Mutating a minibinder against the transcription factor MBF1

The target is the transcription factor MBF1 from Gammaproteobacteria.

Target sequence: MKTRHVTLSPRTSLSLRLFAGLIEEGRLRKGWTRDELAERVGVGVVTIRQVAKGSPRVAIGTYFEAATLVGVSLFSDDLDTLRREHDTQRERLTLLPKRASRQHDEPIDDDF

Starting minibinder: MSVEEIEAEFDAALAAVWSNFESELRQNGLASVIEEFEELVDDEDDDFRPLRIVREQRSNPGFRRPWRQFQRDFAREFIRFLRKMREALS

In silico complex, binder last:
């Protein structure tokens, strides 16, 4: 039996490309490879590639952690939950953590 | 709920998000920016092309405020979508 495959609309795909671009831009601003981001998140690099594609099979926590680490404030309400992480703090010694400062400097609501 | 139904629900939710975003852009005289995004709908090439439009408009208050709202609306719907997909795939 063949099942019909429903794909996401072109407009939804554009939305995912915009979101993935924000994460990729944040990663590049940090100077990180995808392998380095994956290590800091605690997942395989294949998972980070799936984040870049907006895959629905990636856990929500992985999305939030990746966004937090690269400084994307889109998930600001959930960032504090993900930031209660013990495992990722050591990988951030290279740059100052900007979680709280970033919310105040570039909060979505404050700019708008 | 099936994967197909969850995807259709997400598509419908994002259509509403885009409609609100475009309405705001039109009110601010930025219909040309809407046309730029529409040109990218069929261009599924490179990851950074859509963000170029955003970067070109980032100092424009008439774009920045609607763009901020779009991001919040998208995030809310995407979280809902991911939660439903996880239930359907588990």
């Amino acid at each position: 039996m063949k099942t019909r495959h429903v794909t996401l609309s072109p407009r939804t795909s554009l939305s995912l490309r915009l979101f993935a671009g924000l994460i990729e831009e944040g990663r590049l601003r940090k100077g990180w490879t995808r392998d380095e981001l994956a290590e800091r998140v605690g997942v395989g690099v294949v998972t980070i590639r799936q984040v870049a594609k907006g895959s629905p099979r990636v856990a929500i926590g992985t999305y939030f952690e990746a966004a937090t680490l690269v400084g994307v404030s889109l998930f600001s309400d959930d960032l504090d939950t993900l930031r209660r992480e013990h495992d990722t703090q050591r990988e951030r010694l290279t740059l100052l953590p900007k979680r709280a400062s970033r919310q105040h400097d570039e909060p979505i609501d404050d700019d708008f | 709920m099936s994967v197909e139904e969850i995807e259709a629900e997400f598509d419908a939710a994002l259509a509403a998000v885009w409609s609100n975003f475009e309405s705001e852009l039109r009110q601010n005289g930025l219909a040309s920016v809407i046309e730029e995004f529409e040109e990218l709908v069929d261009d599924e090439d490179d990851d950074f092309r859509p963000l170029r439009i955003v970067r070109e408009q980032r100092s424009n208050p008439g774009f920045r405020r609607p763009w901020r709202q779009f991001q919040r609306d998208f995030a809310r719907e995407f979280i809902r979508f991911l939660r439903k997909m996880r239930e359907a795939l588990s």

All structures and binding changes described here come from computer predictions, with nothing measured in the lab.

Round 1. The mutation W18L, in the binder's first helix, was predicted to make binding far weaker. The tryptophan had rested against target R11, L14 and L18 and hydrogen-bonded to S15. Leucine is smaller and has no side-chain hydrogen-bond donor, which may be why the variant could not be placed reliably on the target. The starting sequence remained the working design.

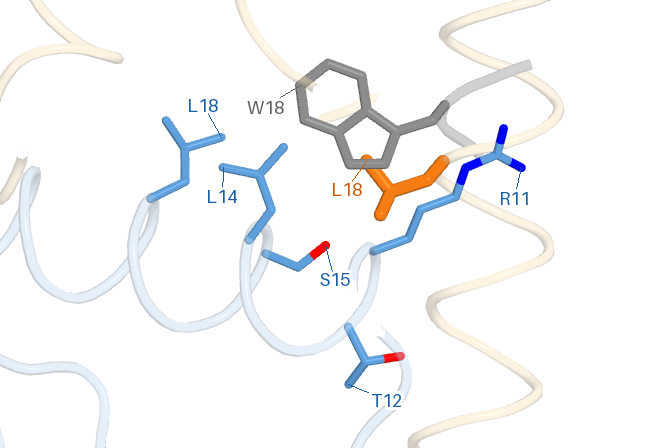
W18L beside target R11, L14, S15 and L18, with the old side chain in gray, the new one in orange and target residues in blue. The close-ups each come from a single predicted structure, whose polar contacts are dashed; the text goes by what most predictions agree on, which may be fewer bonds.

Round 2. Together, D11S, N20S, E22L and Q71R appeared very detrimental to predicted binding and were dropped. Binder D11 had hydrogen-bonded to target S9 and T12, E22 had formed a salt bridge with target R11, and Q71 had touched target L74, while N20 had no consistent partner. Giving up those acidic groups was a plausible cost, but no dependable complex emerged and no single mutation could be blamed.

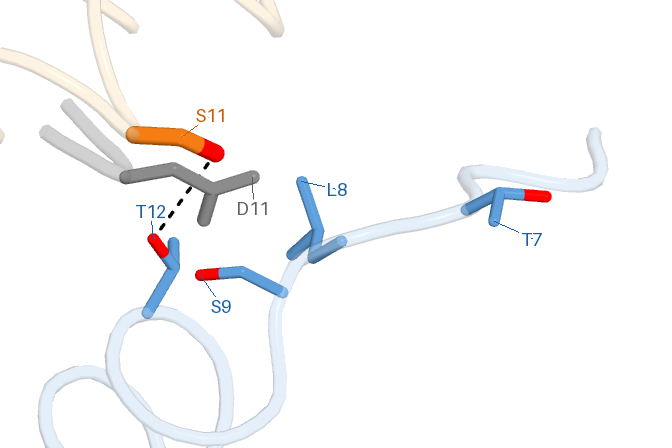
D11S overlaid on the earlier pose, near target T7, L8, S9 and T12.

Round 3. Given E22Y, L40D, V54Y and L89D, the variant was expected to fall far short of the working design, and it was set aside. Binder E22 again gave up its charge. Aspartates replaced L40 and L89, which had leaned on target L14 and R57, and a bulky tyrosine replaced a valine that grazed target L18. With the binding mode left uncertain, these effects could not be separated.

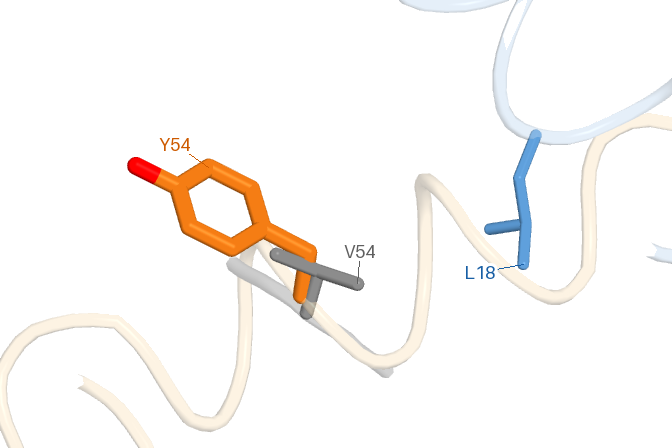
V54Y overlaid on the earlier pose, near target L18.

Round 4. F37L, in the second helix, was strongly unfavorable for modelled binding. The phenylalanine had covered target L14 and L18, whereas leucine only brushed L14. Binder W18 also lost its hydrogen bond to target S15, and binder R58 came close to the similarly charged target R29. This greasy patch seemed to need the reach of the ring, so F37 stayed.

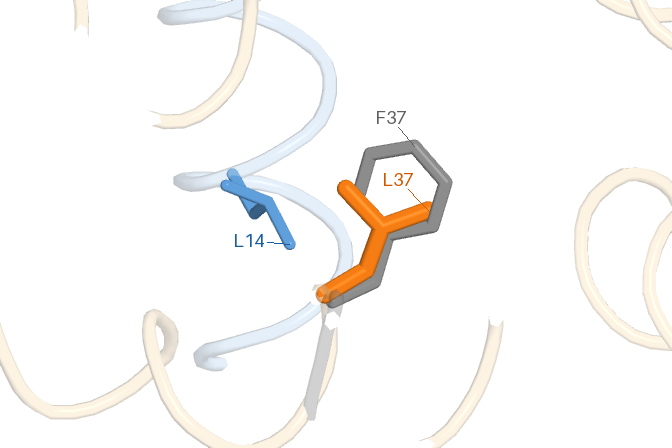
F37L and target L14, with the old binder overlaid on the new pose.

Round 5. With P50A in the third helix, binding dropped, according to the model. Proline had nestled against target L14, R17 and L18, but alanine reached only L18, and binder M85 lost touch with target P56. In this pose the proline ring apparently filled space that a methyl group could not. The mutation was not kept.

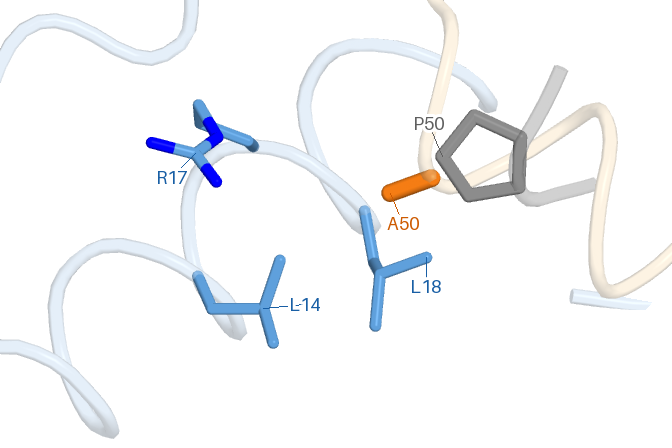
P50A beside target L14, R17 and L18.

Round 6. Once E44S, R68N, F74V and L82T were in place, binding was expected to decrease sharply, and the working design went unchanged. Binder F74 had lain against target S15, L16, F19 and L74, and L82 against P56, I60 and Y63. Binder R68 had met target I108 and D109, while E44 hardly reached R17. Shrinking the hydrophobic side chains may have hurt, but there was no trustworthy complex to check.

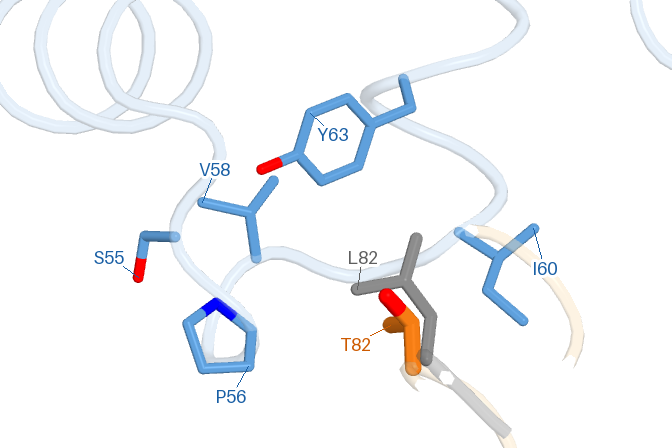
L82T overlaid on the earlier pose, near target P56, V58, I60 and Y63.

Round 7. On this prediction, R83Q in the fourth helix would make binding weaker, so it was left out. The arginine had lain against target I60, presumably using its long hydrocarbon stem, and the shorter glutamine found no lasting partner. Contacts from binder Q71 to target L74 and from binder M85 to target P56 disappeared too.

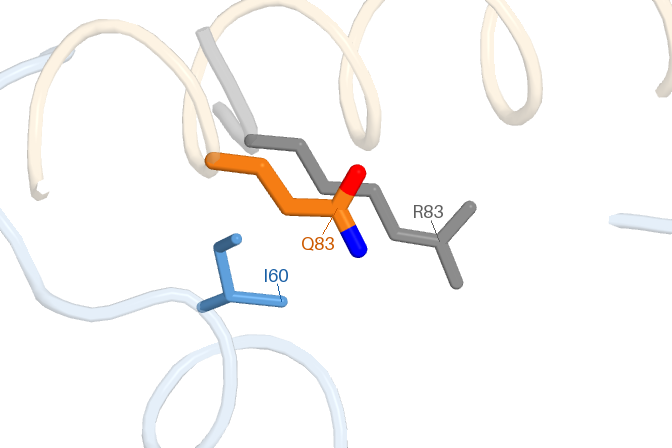
R83Q beside target I60.

Round 8. The combination of E4A, F48L, R83E and M85E appeared highly detrimental to computed binding and was discarded. Binder E4, R83 and M85 had touched target V6, I60 and P56, respectively, while F48 had no regular contact. Glutamates are a poor match for nonpolar partners like I60 and P56, although the variant never settled into a convincing pose that could support this explanation.

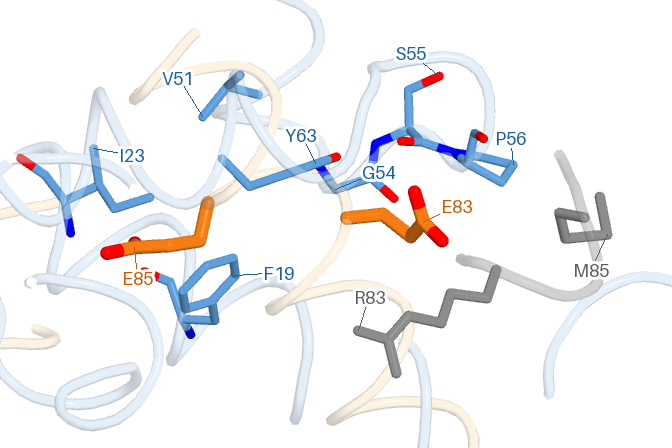
M85E and R83E overlaid on the earlier pose, near target F19, P56 and Y63.

Round 9. Given S19D, V41L, F74M and I79R, the variant was expected to surpass the working design, and it took over that role. Binder position 19, previously without a steady partner, gained a salt bridge to target R11. L41 kept the valine's contacts with target P10 and L14 but not R11. M74 held on to target S15 and F19 while releasing L16 and L74, and R79 lay against target F64 and F75 as isoleucine had. The whole binder also shifted, bringing its F10 to target I60. The new charge pair was an appealing explanation, but none of these mutations was tested alone.

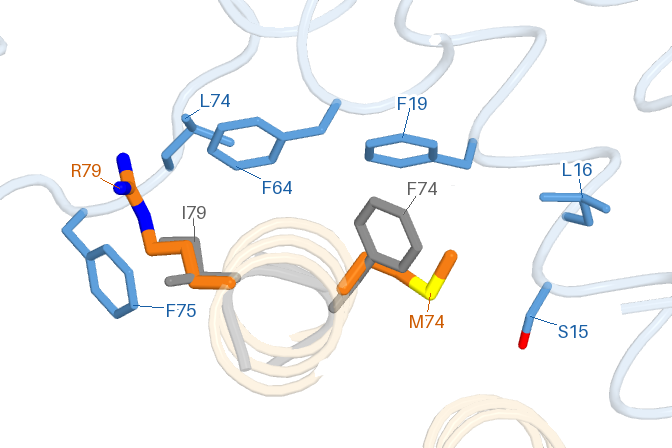
I79R and F74M near target S15, F19, F64 and F75, with the old binder overlaid on the new pose.

Round 10. As a set, L14I, D43N, F78M and R79Q were very unfavorable for predicted binding and were rejected. Binder position 14 lost its backbone hydrogen bond to target S15, and position 43 lost its own to target R17. M78 touched target F75 but missed I60 and Y63, which phenylalanine had reached, and Q79 let go of F75. The pose moved as well. Thinner coverage of the aromatic patch may have contributed, alongside the lost hydrogen bonds.

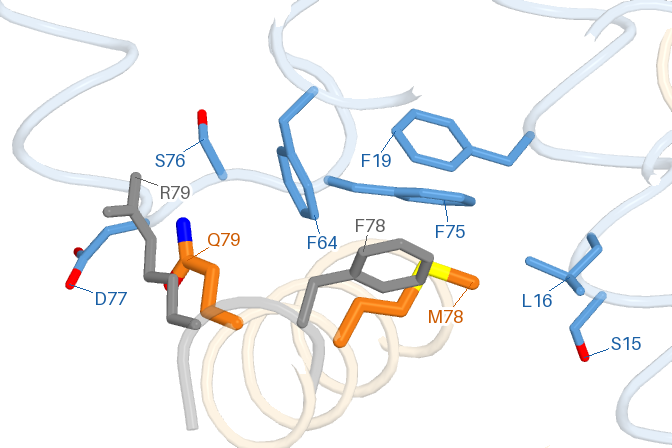
F78M and R79Q near target F19, F64, F75 and D77.

Round 11. With W67I in the fourth helix, binding rose, according to the model, and this variant became the working design. Isoleucine touched the same target residues as tryptophan, L18 and L22. The pose adjusted, however, and binder D11 gained hydrogen bonds to target S9 and T12, with binder A15 adding a backbone bond to T12. Some loop contacts were lost. The more compact side chain may have let the first helix seat better.

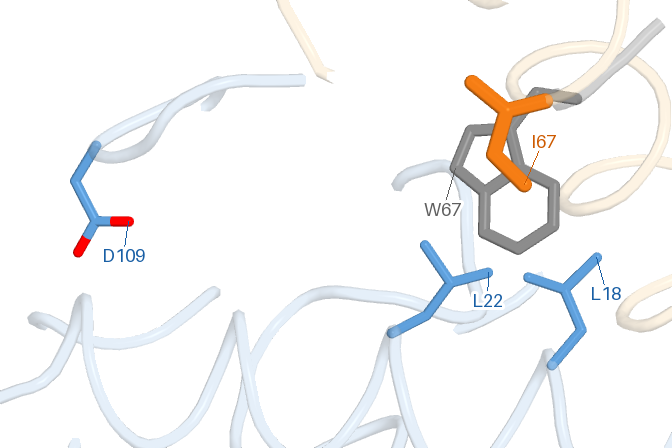
W67I near target L18, L22 and D109.

Round 12. Once D45A was introduced into the loop after the second helix, binding was expected to decrease steeply. The aspartate had formed a salt bridge with target K53, which alanine could not replace. Nearby, binder D47 lost its backbone hydrogen bond to target R34, and binder L51 and V54 each lost contact with the target's L28 and G21, respectively. The charge pair seemed to anchor this stretch, and D45 was retained.

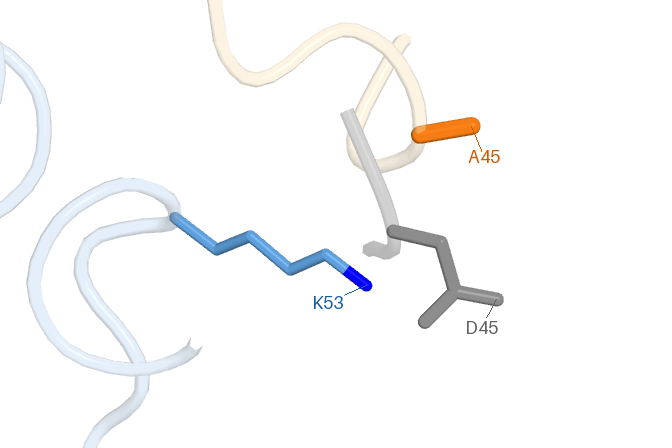
D45A beside target K53.

Round 13. On this prediction, S32D in the second helix would leave binding about the same. Neither serine nor aspartate made a consistent contact with the target, so the added charge presumably had nothing to act on. The working design kept its serine.

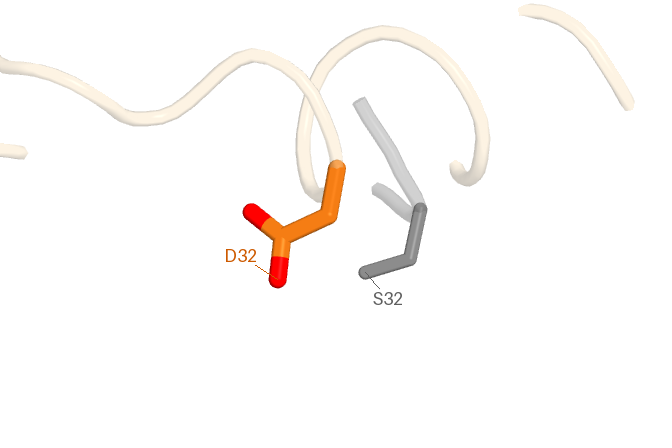
S32D, with no target residue near enough to be drawn.

Round 14. Q71Y, in the fourth helix, appeared detrimental to modelled binding and was not adopted. The glutamine had touched target L22 and V72 and hydrogen-bonded to the backbone of V72. Tyrosine kept L22 and reached target L74, but lost that bond, and contacts around the binder's loop were reshuffled. A well-placed amide seemed to be worth more here than a larger ring.

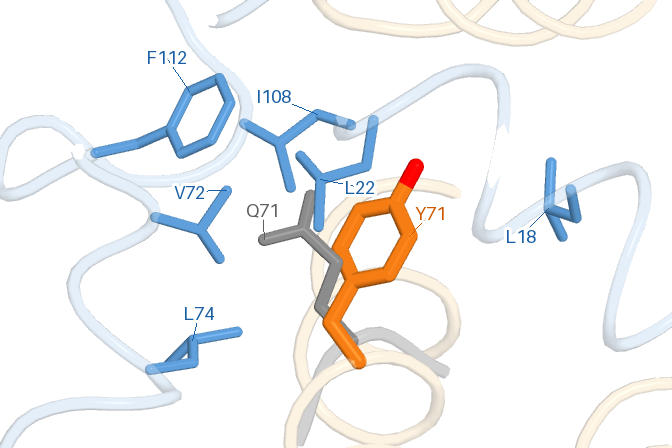
Q71Y near target L18, L22, V72 and L74.

Round 15. Given P50A, now on the updated background, the variant was expected to outdo the working design, and it was carried forward. By this point the proline only skimmed target R17, G21 and A52, and alanine similarly skimmed R17, L18 and G21. These contacts did not explain the gain. The pose had shifted since round 5, though, so proline may have had less to contribute, and alanine is generally comfortable in a helix.

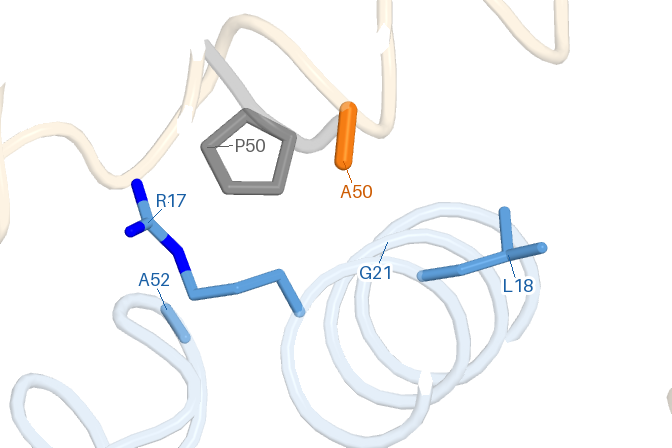
P50A near target R17, L18, G21 and A52.

Round 16. Taken together, D46G, F48Y, F70Y and F81M were strongly unfavorable for computed binding and were dropped. Y48 hydrogen-bonded to target R34, Y70 bonded to the backbone at target S15 and F19, and M81 kept the contact with target I60. But G46 lost a backbone hydrogen bond to target R17, the pose shifted, and the first helix lost bonds to target T12 and S15. The new polar contacts apparently did not make up for the disruption, whichever mutation caused it.

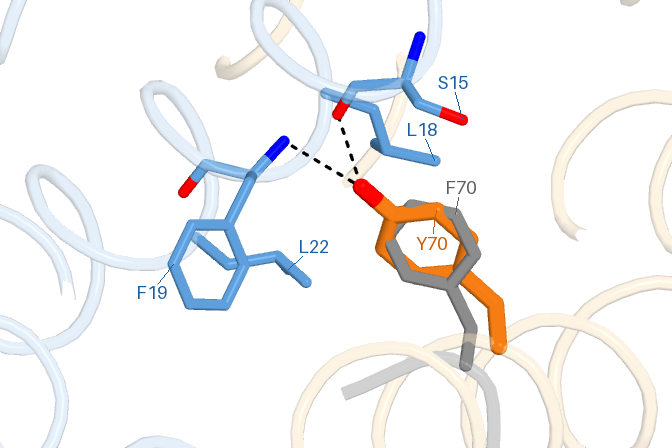
F70Y among target S15, L18, F19 and L22.

Round 17. With A75Q in the fourth helix, binding fell a long way, according to the model. Alanine had sat against target S73, while glutamine met target F75 instead. Hydrogen bonds vanished from binder Q71 to target V72, from W18 to target S15 and from D47 to target R34. Such scattered losses suggested that the longer side chain had nudged the binder out of position. Alanine stayed.

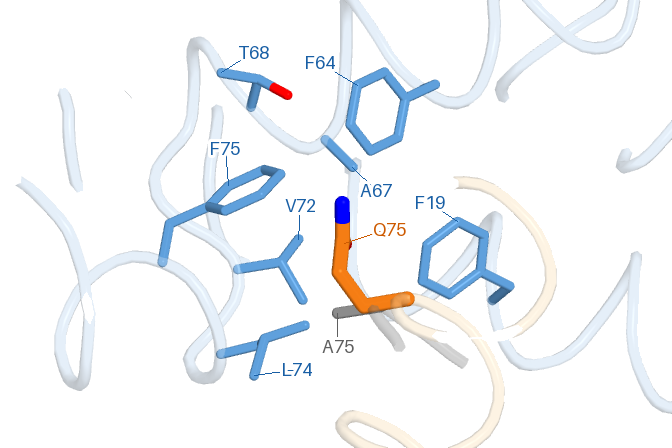
A75Q near target F19, F64, V72, L74 and F75.

Round 18. Once W18L was applied to the current working design, binding was expected to decrease greatly. Leucine still touched target R11 and L14, but lost L18 and the backbone hydrogen bond to S15. New salt bridges from binder E7 and E22 to target R4 and R11 did not appear to compensate. As in round 1, the site seemed to need tryptophan's broad ring, which was kept.

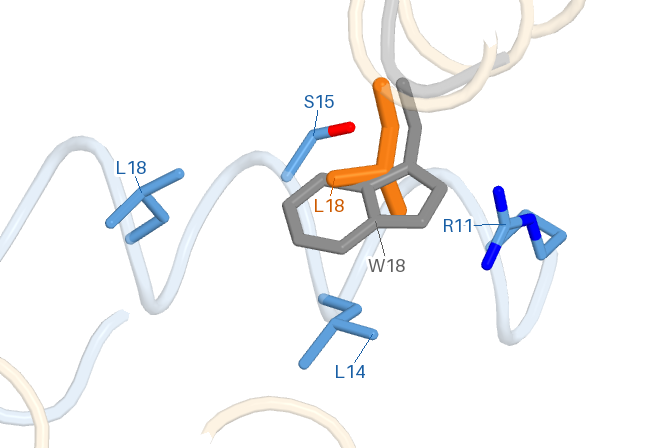
W18L beside target R11, L14, S15 and L18.

Round 19. On this prediction, D45A would make binding far weaker, this time with A50 present. Removing the acid that paired with target K53 left the model unable to position the binder with confidence. That agreed with round 12 and again suggested an anchoring role, so the mutation was discarded.

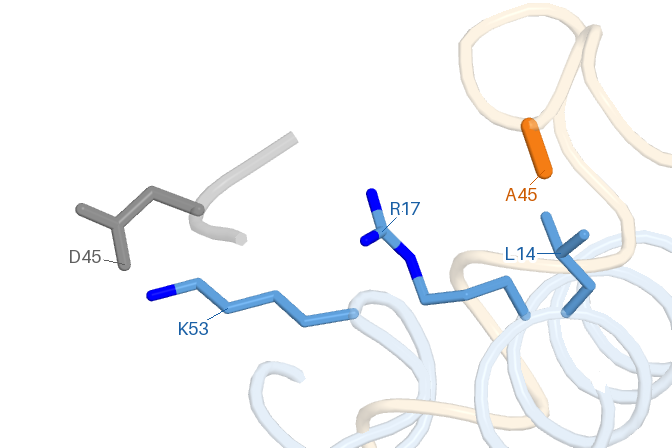
D45A overlaid on the earlier pose, near target L14, R17 and K53.

The best design overall came from round 15 and carried S19D, V41L, P50A, W67I, F74M and I79R. It had a confidently modelled interface and was predicted to bind far better than the starting design.

Final minibinder: MSVEEIEAEFDAALAAVWDNFESELRQNGLASVIEEFEELLDDEDDDFRALRIVREQRSNPGFRRPIRQFQRDMAREFRRFLRKMREALS

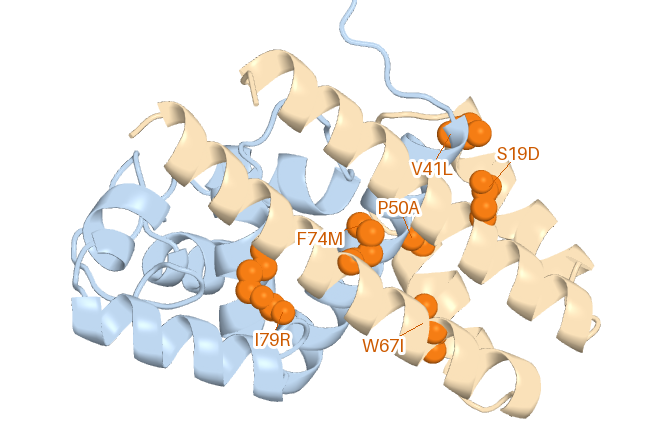
The final complex, with the target in pale blue, the binder in pale orange and side chains that differ from the start as orange spheres.

For this target, the predictions favor broad hydrophobic coverage of the helix bearing L14, L18, F19 and L22. Binder positions 18 and 37 did better with aromatic rings than with leucine, whereas position 67 preferred isoleucine to tryptophan. Binder F70, M74, F78 and L82 extended this coverage across target F19 and on to I60, Y63 and F64, though their individual contributions were never isolated.

Around that core, the predictions favor acidic side chains facing the target's basic ones. The clearest case was binder D45 with target K53, accompanied by D19 with target R11 and D47 with target R34. They also favor a hydrogen-bonding glutamine at binder position 71, facing the backbone of target V72, and a small residue at 75. Arginine beat glutamine at 83 in the starting pose, and alanine at 50 helped only after the pose had shifted. The changes to avoid, on these predictions, are shrinking the aromatic anchors, removing the charge at 45, and putting bulkier residues at 71 or 75.